# An antibody meets a Wolbachia leucine-rich repeat protein

Our target is a leucine-rich repeat domain-containing protein from Wolbachia, possibly just one domain of it. The site we are looking at spans a short strand, a helix and the neighbouring loops.

Here is the target: MNFSEYVKENKLFLTNVRVDINQLISFLQENKNITELSLENCHIGDEGAKALADGNLTNLTLLDLNSNHIG

And here is the starting antibody Fv: VH: QVHLVQSGAEVKEPGSSVTVSCKASGGSFGLYAFSWVRQAPGQGLEWMGGIRPAFGTTTSAQRFQGRVTFTADESTTTVYMDLSSLRSDDTAVYYCAREDNQHGIIYIGSITVAFHSWGQGTLVTVSS VL: EIVMTQSPATLSLSSGERATLSCRASRSVGSKLAWYQQKPGQAPRLLIYDASTRATGFSARFAGSGSGTEFTLTISSLQSEDSAIYYCQQTRRTTPSTFGQGTKVEIK

Modelled complex:
């Protein structure tokens, strides 16, 4: 997936798509100008949430995980 | 539901320090805010502060600044509260508490949230 | 700091009566207000959040209302298991959280 197609200024918006979480984390680590991430209905789950938590994404100020089946 | 289990009761001397642990299971750990709330005998609830583990966000109530530290260990899904320079009026039950993700939006710079899950509490008694 | 003031301190009512608990904030908190129920020897339990949203596991007898600086918790038909201390908490995102001092509800 080309994540840069979904970037507007400091925001990355992904909705209703399957996401390779490790590729997303790598992209965010390389693009620290992105401070807001939306993953609405992207099938993240508890495992995806753990991966995001472990990703050292310290530039984020907002994380929208709506409709991702996270406990 | 996340389940929070705290370390056991402590009896401490004035001037010493205490560490209370809170192990989380049954849900996600790092993205959600954990807070510490204490309750002195016969008194109300007092918010002390907390941490959002994955982002290192910490905040403490002003009256505890300089005496309290909040930390987290991702590998054991455990959060910690360290309170130093103990005095008799620190005698209280110390609760850990966590938000849930019902709305899915996380404001990473804030830990001011409602607490859907609570630990069982840890009595810390400071000798007078 | 946002100071939360609850009234009355104690509310003593008969079973079946309507209980009305007040919570006042020293500055506006919008709708960012939670209520907790605490029984003796137990941790607090979330009852209401965002002023009016009831947490799972509580009867529709519990209702929260208000916004800004004035908030109310109502118990429409008081039951013996509702005997507890009730705390309000402001959850305004940009300020450290604070609790009210509590209202004790007891059954005569």
């Amino acid at each position: 997936m080309n994540f840069s197609e979904y970037v507007k200024e400091n925001k990355l918006f992904l909705t209703n798509v399957r996401v390779d979480i490790n590729q997303l984390i790598s992209f965010l680590q390389e693009n620290k100008n992105i401070t807001e991430l939306s993953l609405e209905n992207c099938h993240i789950g508890d495992e995806g949430a753990k991966a995001l938590a472990d990703g050292n994404l310290t530039n984020l100020t907002l994380l929208d995980l709506n409709s991702n089946h996270i406990g | 539901q996340v389940h929070l289990v705290q370390s056991g009761a402590e009896v401490k001397e004035p001037g010493s320090s205490v560490t209370v642990s809170c192990k989380a299971s049954g849900g996600s750990f790092g993205l959600y805010a954990f807070s510490w709330v204490r309750q002195a005998p016969g008194q109300g609830l007092e918010w002390m502060g907390g941490i959002r583990p994955a982002f290192g966000t910490t905040t403490s109530a002003q009256r505890f600044q300089g005496r309290v530290t909040f930390t987290a260990d991702e590998s054991t899904t455990t959060v910690y509260m360290d309170l130093s320079s103990l005095r008799s009026d620190d005698t209280a039950v110390y609760y850990c508490a966590r938000e849930d993700n019902q709305h899915g939006i996380i404001y990473i710079g804030s830990i001011t949230v409602a607490f859907h899950s609570w630990g069982q509490g840890t009595l810390v008694t400071v000798s007078s | 700091e946002i100071v939360m003031t609850q009234s009355p301190a104690t509310l003593s009512l008969s079973s079946g009566e309507r209980a009305t608990l007040s919570c006042r904030a020293s500055r506006s908190v919008g709708s960012k207000l939670a209520w907790y129920q605490q029984k003796p020897g137990q941790a607090p339990r979330l009852l209401i959040y965002d002023a009016s949203t009831r947490a799972t596991g509580f009867s529709a007898r519990f209702a929260g209302s208000g916004s800004g600086t004035e908030f109310t918790l109502t118990i429409s038909s008081l039951q013996s298991e509702d005997s507890a201390i009730y705390y309000c908490q402001q959850t305004r995102r940009t300020t450290p959280s604070t609790f009210g001092q509590g209202t004790k509800v007891e059954i005569k």

Everything we say about structure and binding comes from computed predictions rather than measurements. Numbering is sequential along each chain. Antibody residues carry HC or LC, for heavy or light chain, and unprefixed residues belong to the target.

At the start, CDR-H3 runs alongside the target strand, with HC Gly104, HC Ile106 and HC Ile108 making backbone hydrogen bonds to Leu65, Leu63 and Thr61. CDR-H1 reaches the helix and Ile70. Each round builds on the best design so far and is compared with it.

## CDR-H1 and the end of the strand

We begin with HC G27L, L31F and G104S. HC Gly27 grazes Gly71, HC Leu31 rests against Ala49, Ala53 and Leu63, and HC Gly104 pairs with Leu65. Together, the substitutions are predicted to diminish binding sharply, so we drop them. The new leucine meets Asp46, the phenylalanine adds Leu65, and the serine adds Asn66. More contact need not mean a better fit: the ring may be too bulky, or the leucine may shield an acid from water.

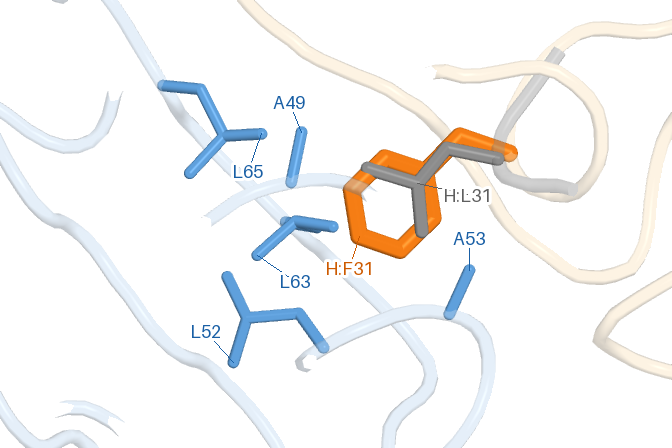
HC L31F, with the old side chain in gray, the new in orange, and target residues Ala49, Leu52, Ala53, Leu63 and Leu65 in blue. Throughout, dashed lines are the polar contacts of just the one model drawn; the discussion ignores those that don't recur across predictions.

Round two brings HC G30N, Y32R and G104I. The original residues respectively brush Ala53, lean on Ile70 and pair with Leu65. Again, predicted binding diminishes greatly. Neither new CDR-H1 residue holds a contact, and HC Ile105 leaves Asp64, although HC Ile104 reaches Ile70 and HC His103 meets Asn66. Arginine may be a poor partner for the nonpolar Ile70.

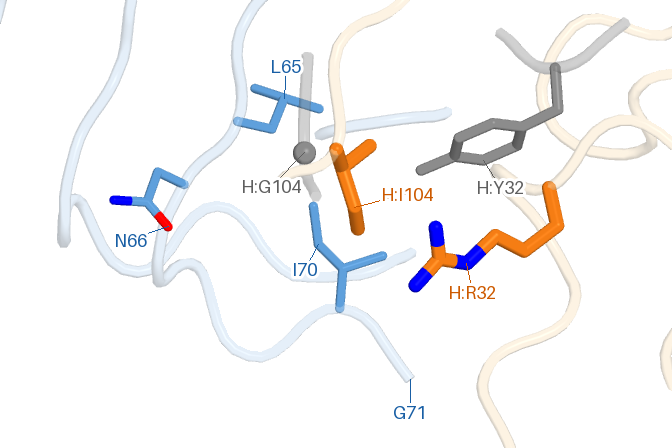
HC G104I and Y32R beside Leu65, Asn66, Ile70 and Gly71.

## Along CDR-H3

Next come HC H103K and S110D. The histidine only skims Asn66, and the serine has no lasting contact. This pair is predicted to boost binding, and we carry it forward. The replacements touch no more than their predecessors, but HC Asn101 gains a hydrogen bond to the Gly71 backbone. The effect may be indirect, through the shape of the loop.

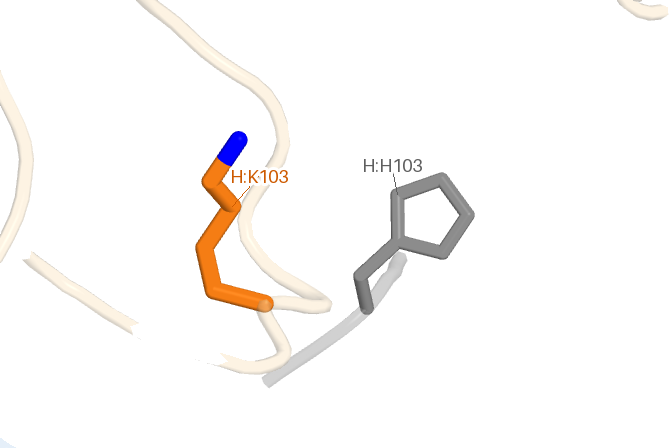
HC H103K, with the old binder laid onto the new pose and no target residue near enough to draw.

Round four combines HC I105R, G109Y and H116G. The isoleucine lies against Leu62 and Asp64, the glycine grazes Thr61, and the histidine has no steady target partner. The prediction is a boost in binding, so all three stay. HC Arg105 keeps Leu62 and forms a salt bridge with Asp64, while HC Tyr109 covers Thr61 and hydrogen-bonds to the Thr58 backbone. HC Arg98 takes over the Gly71 bond from HC Asn101, and HC Ile108 leaves Leu62. Arginine plausibly suits its spot, offering a hydrocarbon stem to the leucine and a positive tip to the aspartate, though we cannot isolate its share.

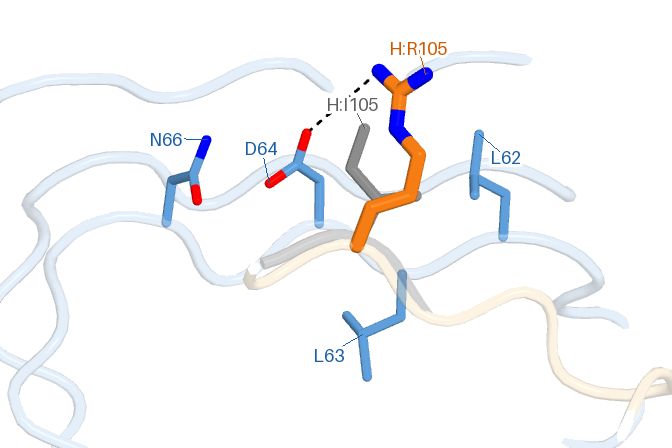
HC I105R with Leu62, Leu63, Asp64 and Asn66.

Now consider HC Y107F and Y109T. The first tyrosine sits on Leu62, and the second holds Thr58 and Thr61. Binding is predicted to diminish, and both tyrosines remain. Phenylalanine preserves the Leu62 contact, but threonine loses the Thr58 bond and scarcely reaches Thr61. That lost coverage is a likely cost.

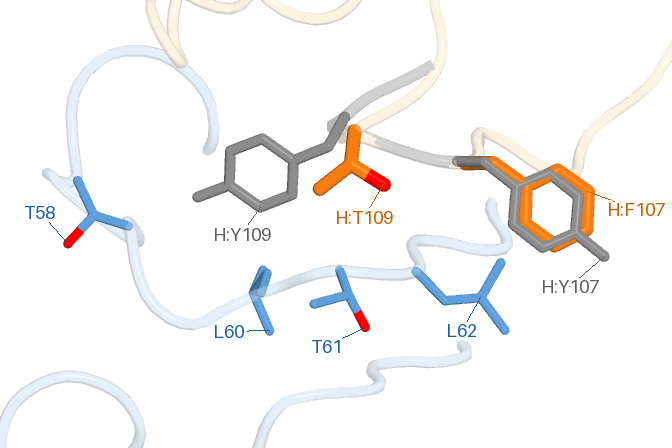
HC Y107F and Y109T near Thr58, Leu60, Thr61 and Leu62.

## Around Ile70 and Gly71

Round six pairs HC Y32Q with HC Y107F, replacing the tyrosines on Ile70 and Leu62. This is predicted to diminish binding severely. Leu62 stays covered, but the glutamine finds no stable partner. Also gone are the links from HC Ser28 to Asp46, HC Leu31 to Leu52 and HC Arg98 to Gly71. A polar residue beside Ile70 may unsettle CDR-H1 as a whole.

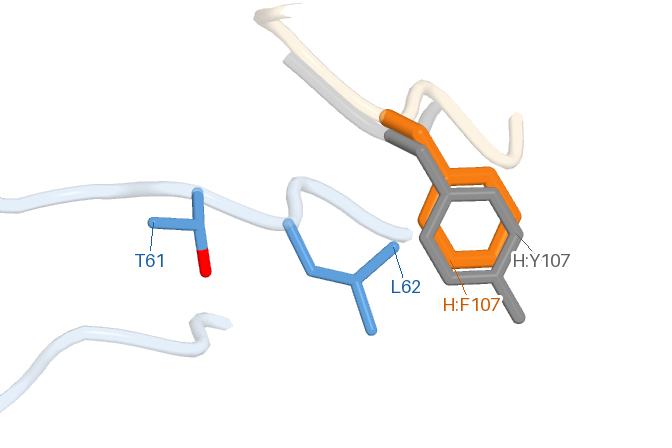
HC Y107F beside Thr61 and Leu62.

What about HC S28N, Y32F and R98H? The serine hydrogen-bonds to Asp46 and, backbone to backbone, to Gly71. The tyrosine touches Ile70, and the arginine bonds to the Gly71 backbone. Predicted binding diminishes, so we move on without them. Phenylalanine retains Ile70, but asparagine makes only glancing contacts and histidine no steady ones. HC Leu31 also loses Leu52, and HC Asn101 loses a bond to Ile70. The missing hydrogen bonds probably contribute.

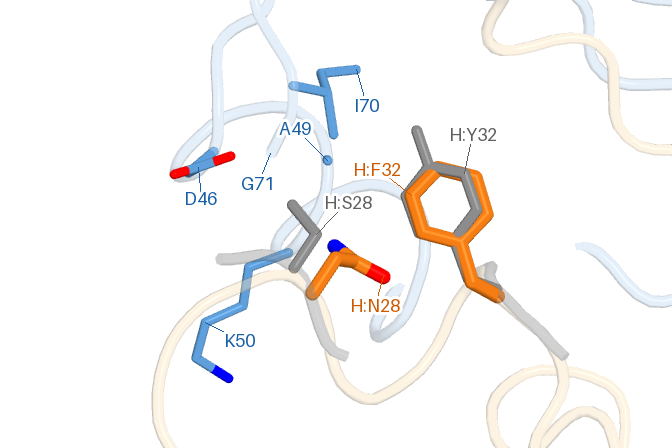
HC S28N and Y32F with Asp46, Ala49, Lys50, Ile70 and Gly71.

Round eight tries HC Q102P and G104L. The glutamine has no regular target contact, and the glycine pairs with Leu65. These too are predicted to diminish binding. HC Leu104 keeps the backbone bond and nestles against Leu65 and Ile70, but HC Tyr32 and HC Asn101 both lose Ile70, and HC Leu31 loses Leu52. Proline restricts the backbone and might bend the loop unfavorably.

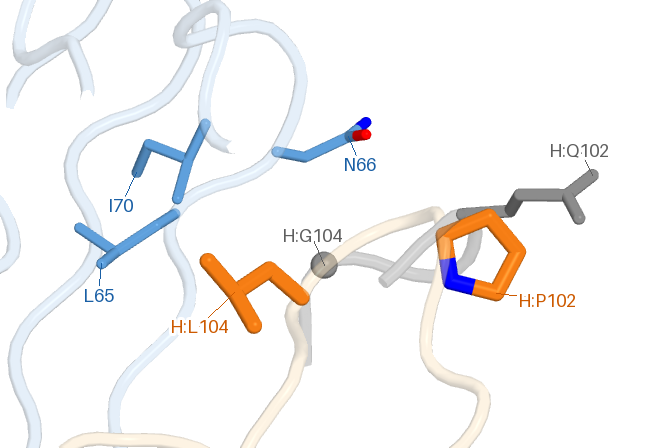
HC G104L and Q102P near Leu65, Asn66 and Ile70.

## The strand edge

We turn to HC S28G, R105K and I106K. The serine holds Asp46 and Gly71, the arginine holds Leu62 and Asp64, and the isoleucine meets Leu63 through both backbone and side chain. Binding is predicted to diminish drastically. The antibody can no longer be placed reliably, so we have no new contacts to read. One suspect is the charge introduced at HC position 106, in a nonpolar setting.

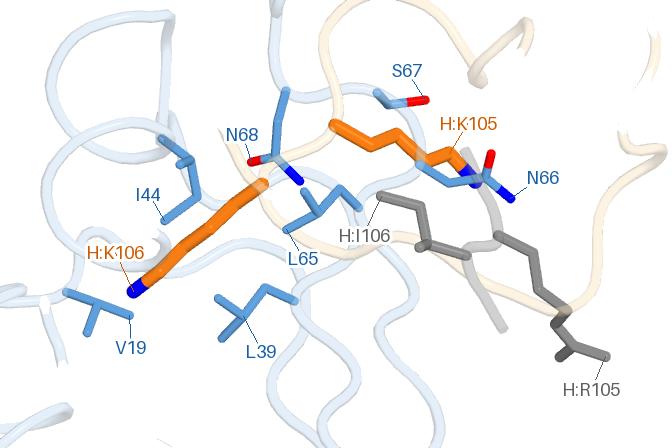
HC I106K and R105K laid onto the earlier design's pose, with target residues including Val19, Leu39, Ile44, Leu65 and Asn66.

Round ten takes HC G104L and I108T with LC K32N. The glycine pairs with Leu65, the isoleucine touches Leu60 and pairs with Thr61, and the CDR-L1 lysine has no persistent contact. The set is predicted to boost binding and gives us a new best design so far. HC Leu104 lies against Leu65 and Ile70 and adds a backbone hydrogen bond to Asn66. HC Thr108 keeps the old contacts and adds a bond to the Leu60 backbone, while LC Asn32 remains unengaged. HC Tyr109 loses its Thr58 bond, but HC Tyr32 now bonds to the backbones of Ile70 and Gly71. Added packing and hydrogen bonding may work together here. Notice that round eight had the same leucine, so its company evidently matters.

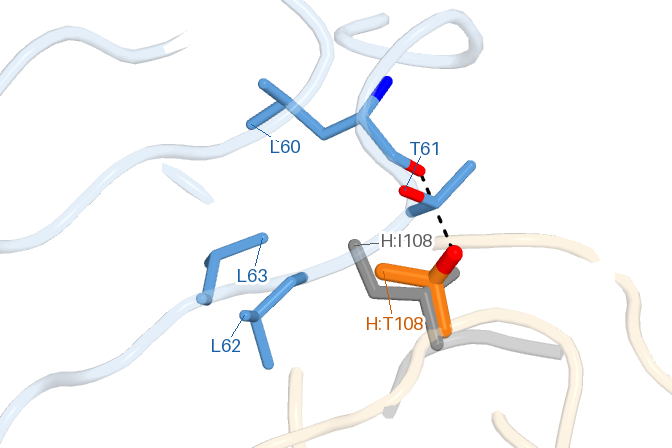
HC I108T against Leu60, Thr61, Leu62 and Leu63.

Next we have HC Y32D and R105T, replacing the tyrosine on Ile70 and Gly71 and the arginine on Leu62 and Asp64. The prediction is greatly diminished binding, with no dependable arrangement of the complex. Aspartate probably suits neither a nonpolar side chain nor backbone carbonyls, and threonine cannot make a salt bridge.

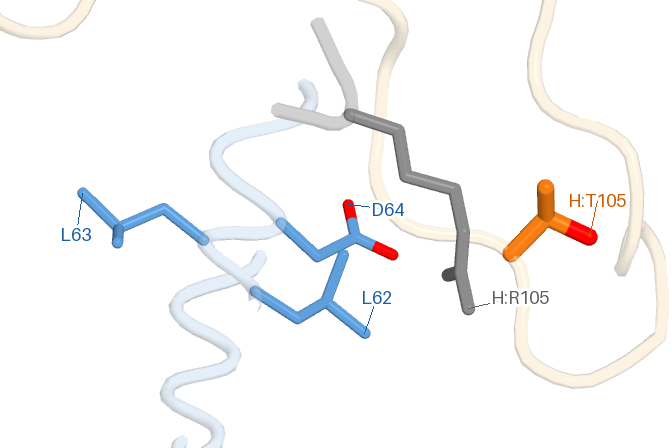
HC R105T laid onto the earlier design's pose, beside Leu62, Leu63 and Asp64.

## The flanking loops and the helix

Round twelve makes HC F55G and N101I. The CDR-H2 phenylalanine brushes Leu57 and Leu60, and the asparagine bonds to the Ile70 backbone. These substitutions are predicted to diminish binding steeply, leaving the pose uncertain. Isoleucine's side chain cannot make that hydrogen bond, and glycine may loosen CDR-H2. Either could be responsible.

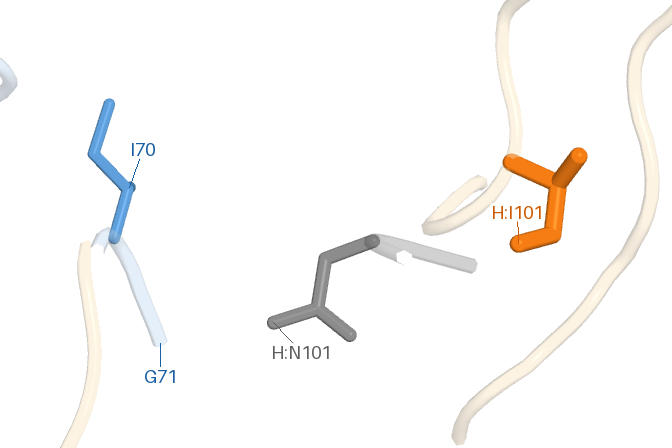
HC N101I laid onto the earlier design's pose, near Ile70 and Gly71.

Now take HC Y32L and L104V. The tyrosine engages Ile70 and Gly71, and HC Leu104 engages Leu65, Asn66 and Ile70. Predicted binding is essentially unchanged, and the best design so far stands. HC Leu32 merely grazes Gly71, valine keeps Leu65 and Ile70 without the Asn66 bond, and HC Asn101 settles against Gly71. The tyrosine's hydrogen bonds thus seem dispensable here, perhaps because its replacement is nonpolar and Ile70 stays covered.

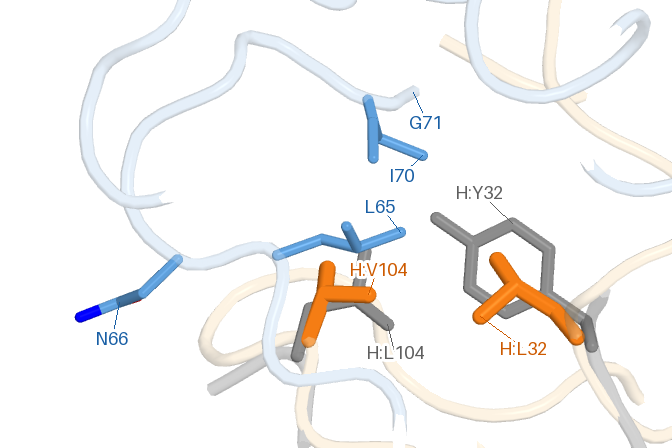
HC L104V and Y32L with Leu65, Asn66, Ile70 and Gly71.

In round fourteen, HC F55W and Y107L replace a ring skimming Leu57 and Leu60 and another resting on Leu62. Binding is predicted to hold about level, and neither substitution is adopted. Tryptophan bonds to the Leu57 backbone and reaches Leu63, and leucine keeps Leu62, but HC Arg105 loses its salt bridge. Gains and losses may cancel.

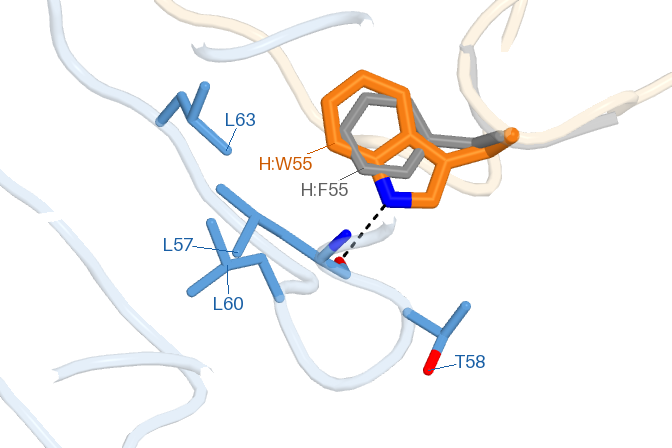
HC F55W among Leu57, Thr58, Leu60 and Leu63.

Then come HC L31R, N101G and Y109S. The leucine sits among Ala49, Leu52, Ala53 and Leu63, the asparagine bonds to Ile70, and the tyrosine covers Thr61. This combination is predicted to diminish binding heavily, and no trustworthy pose emerges. Burying arginine in that hydrophobic patch is probably costly, though the other two substitutions also remove contacting side chains.

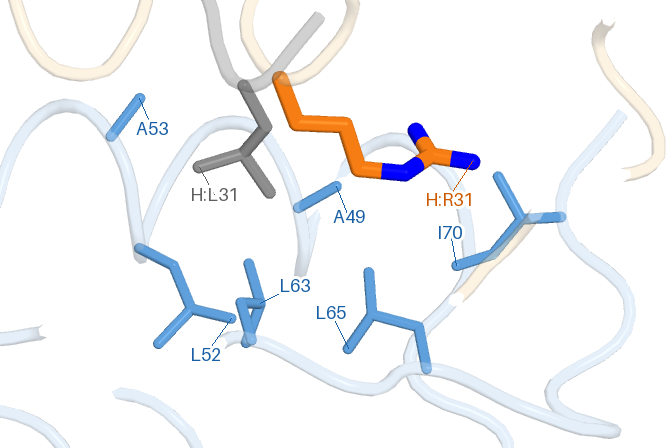
HC L31R laid onto the earlier design's pose, with Ala49, Leu52, Ala53, Leu63, Leu65 and Ile70.

## The whole interface

The best design overall comes from round ten and is predicted to bind far better than the start. It carries HC H103K, G104L, I105R, I108T, G109Y, S110D and H116G, plus LC K32N.

Here is its sequence: VH: QVHLVQSGAEVKEPGSSVTVSCKASGGSFGLYAFSWVRQAPGQGLEWMGGIRPAFGTTTSAQRFQGRVTFTADESTTTVYMDLSSLRSDDTAVYYCAREDNQKLRIYTYDITVAFGSWGQGTLVTVSS VL: EIVMTQSPATLSLSSGERATLSCRASRSVGSNLAWYQQKPGQAPRLLIYDASTRATGFSARFAGSGSGTEFTLTISSLQSEDSAIYYCQQTRRTTPSTFGQGTKVEIK

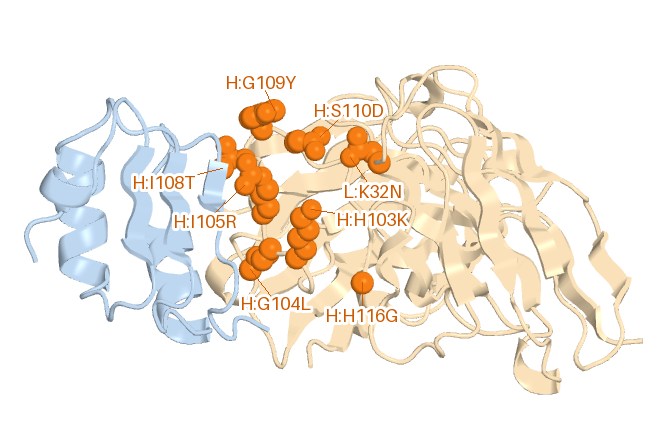
The final complex, with the target pale blue, the binder pale orange, and side chains that differ from the start as orange spheres.

So what does this target want? Because substitutions always came in groups, our preferences for single positions are inferences.

The predictions favor a CDR-H3 whose backbone pairs with Thr61, Leu63 and Leu65. Along it, they favor leucine or valine at HC 104, arginine at HC 105 facing Asp64, and the nonpolar HC Ile106 on Leu63. Tyrosine or leucine at HC 107 covers Leu62, HC Thr108 offers Leu60 a hydrogen bond, and the large HC Tyr109 covers Thr61.

Around that strand, they favor HC Leu31 against the helix, tyrosine or perhaps leucine at HC 32, and hydrogen bonds from HC Ser28, HC Arg98 and HC Asn101 to the region of Asp46, Ile70 and Gly71. They argue against extra bulk or charge at HC 31, strongly polar or charged residues at HC 32, charge at HC 106, and giving up those hydrogen-bonding side chains.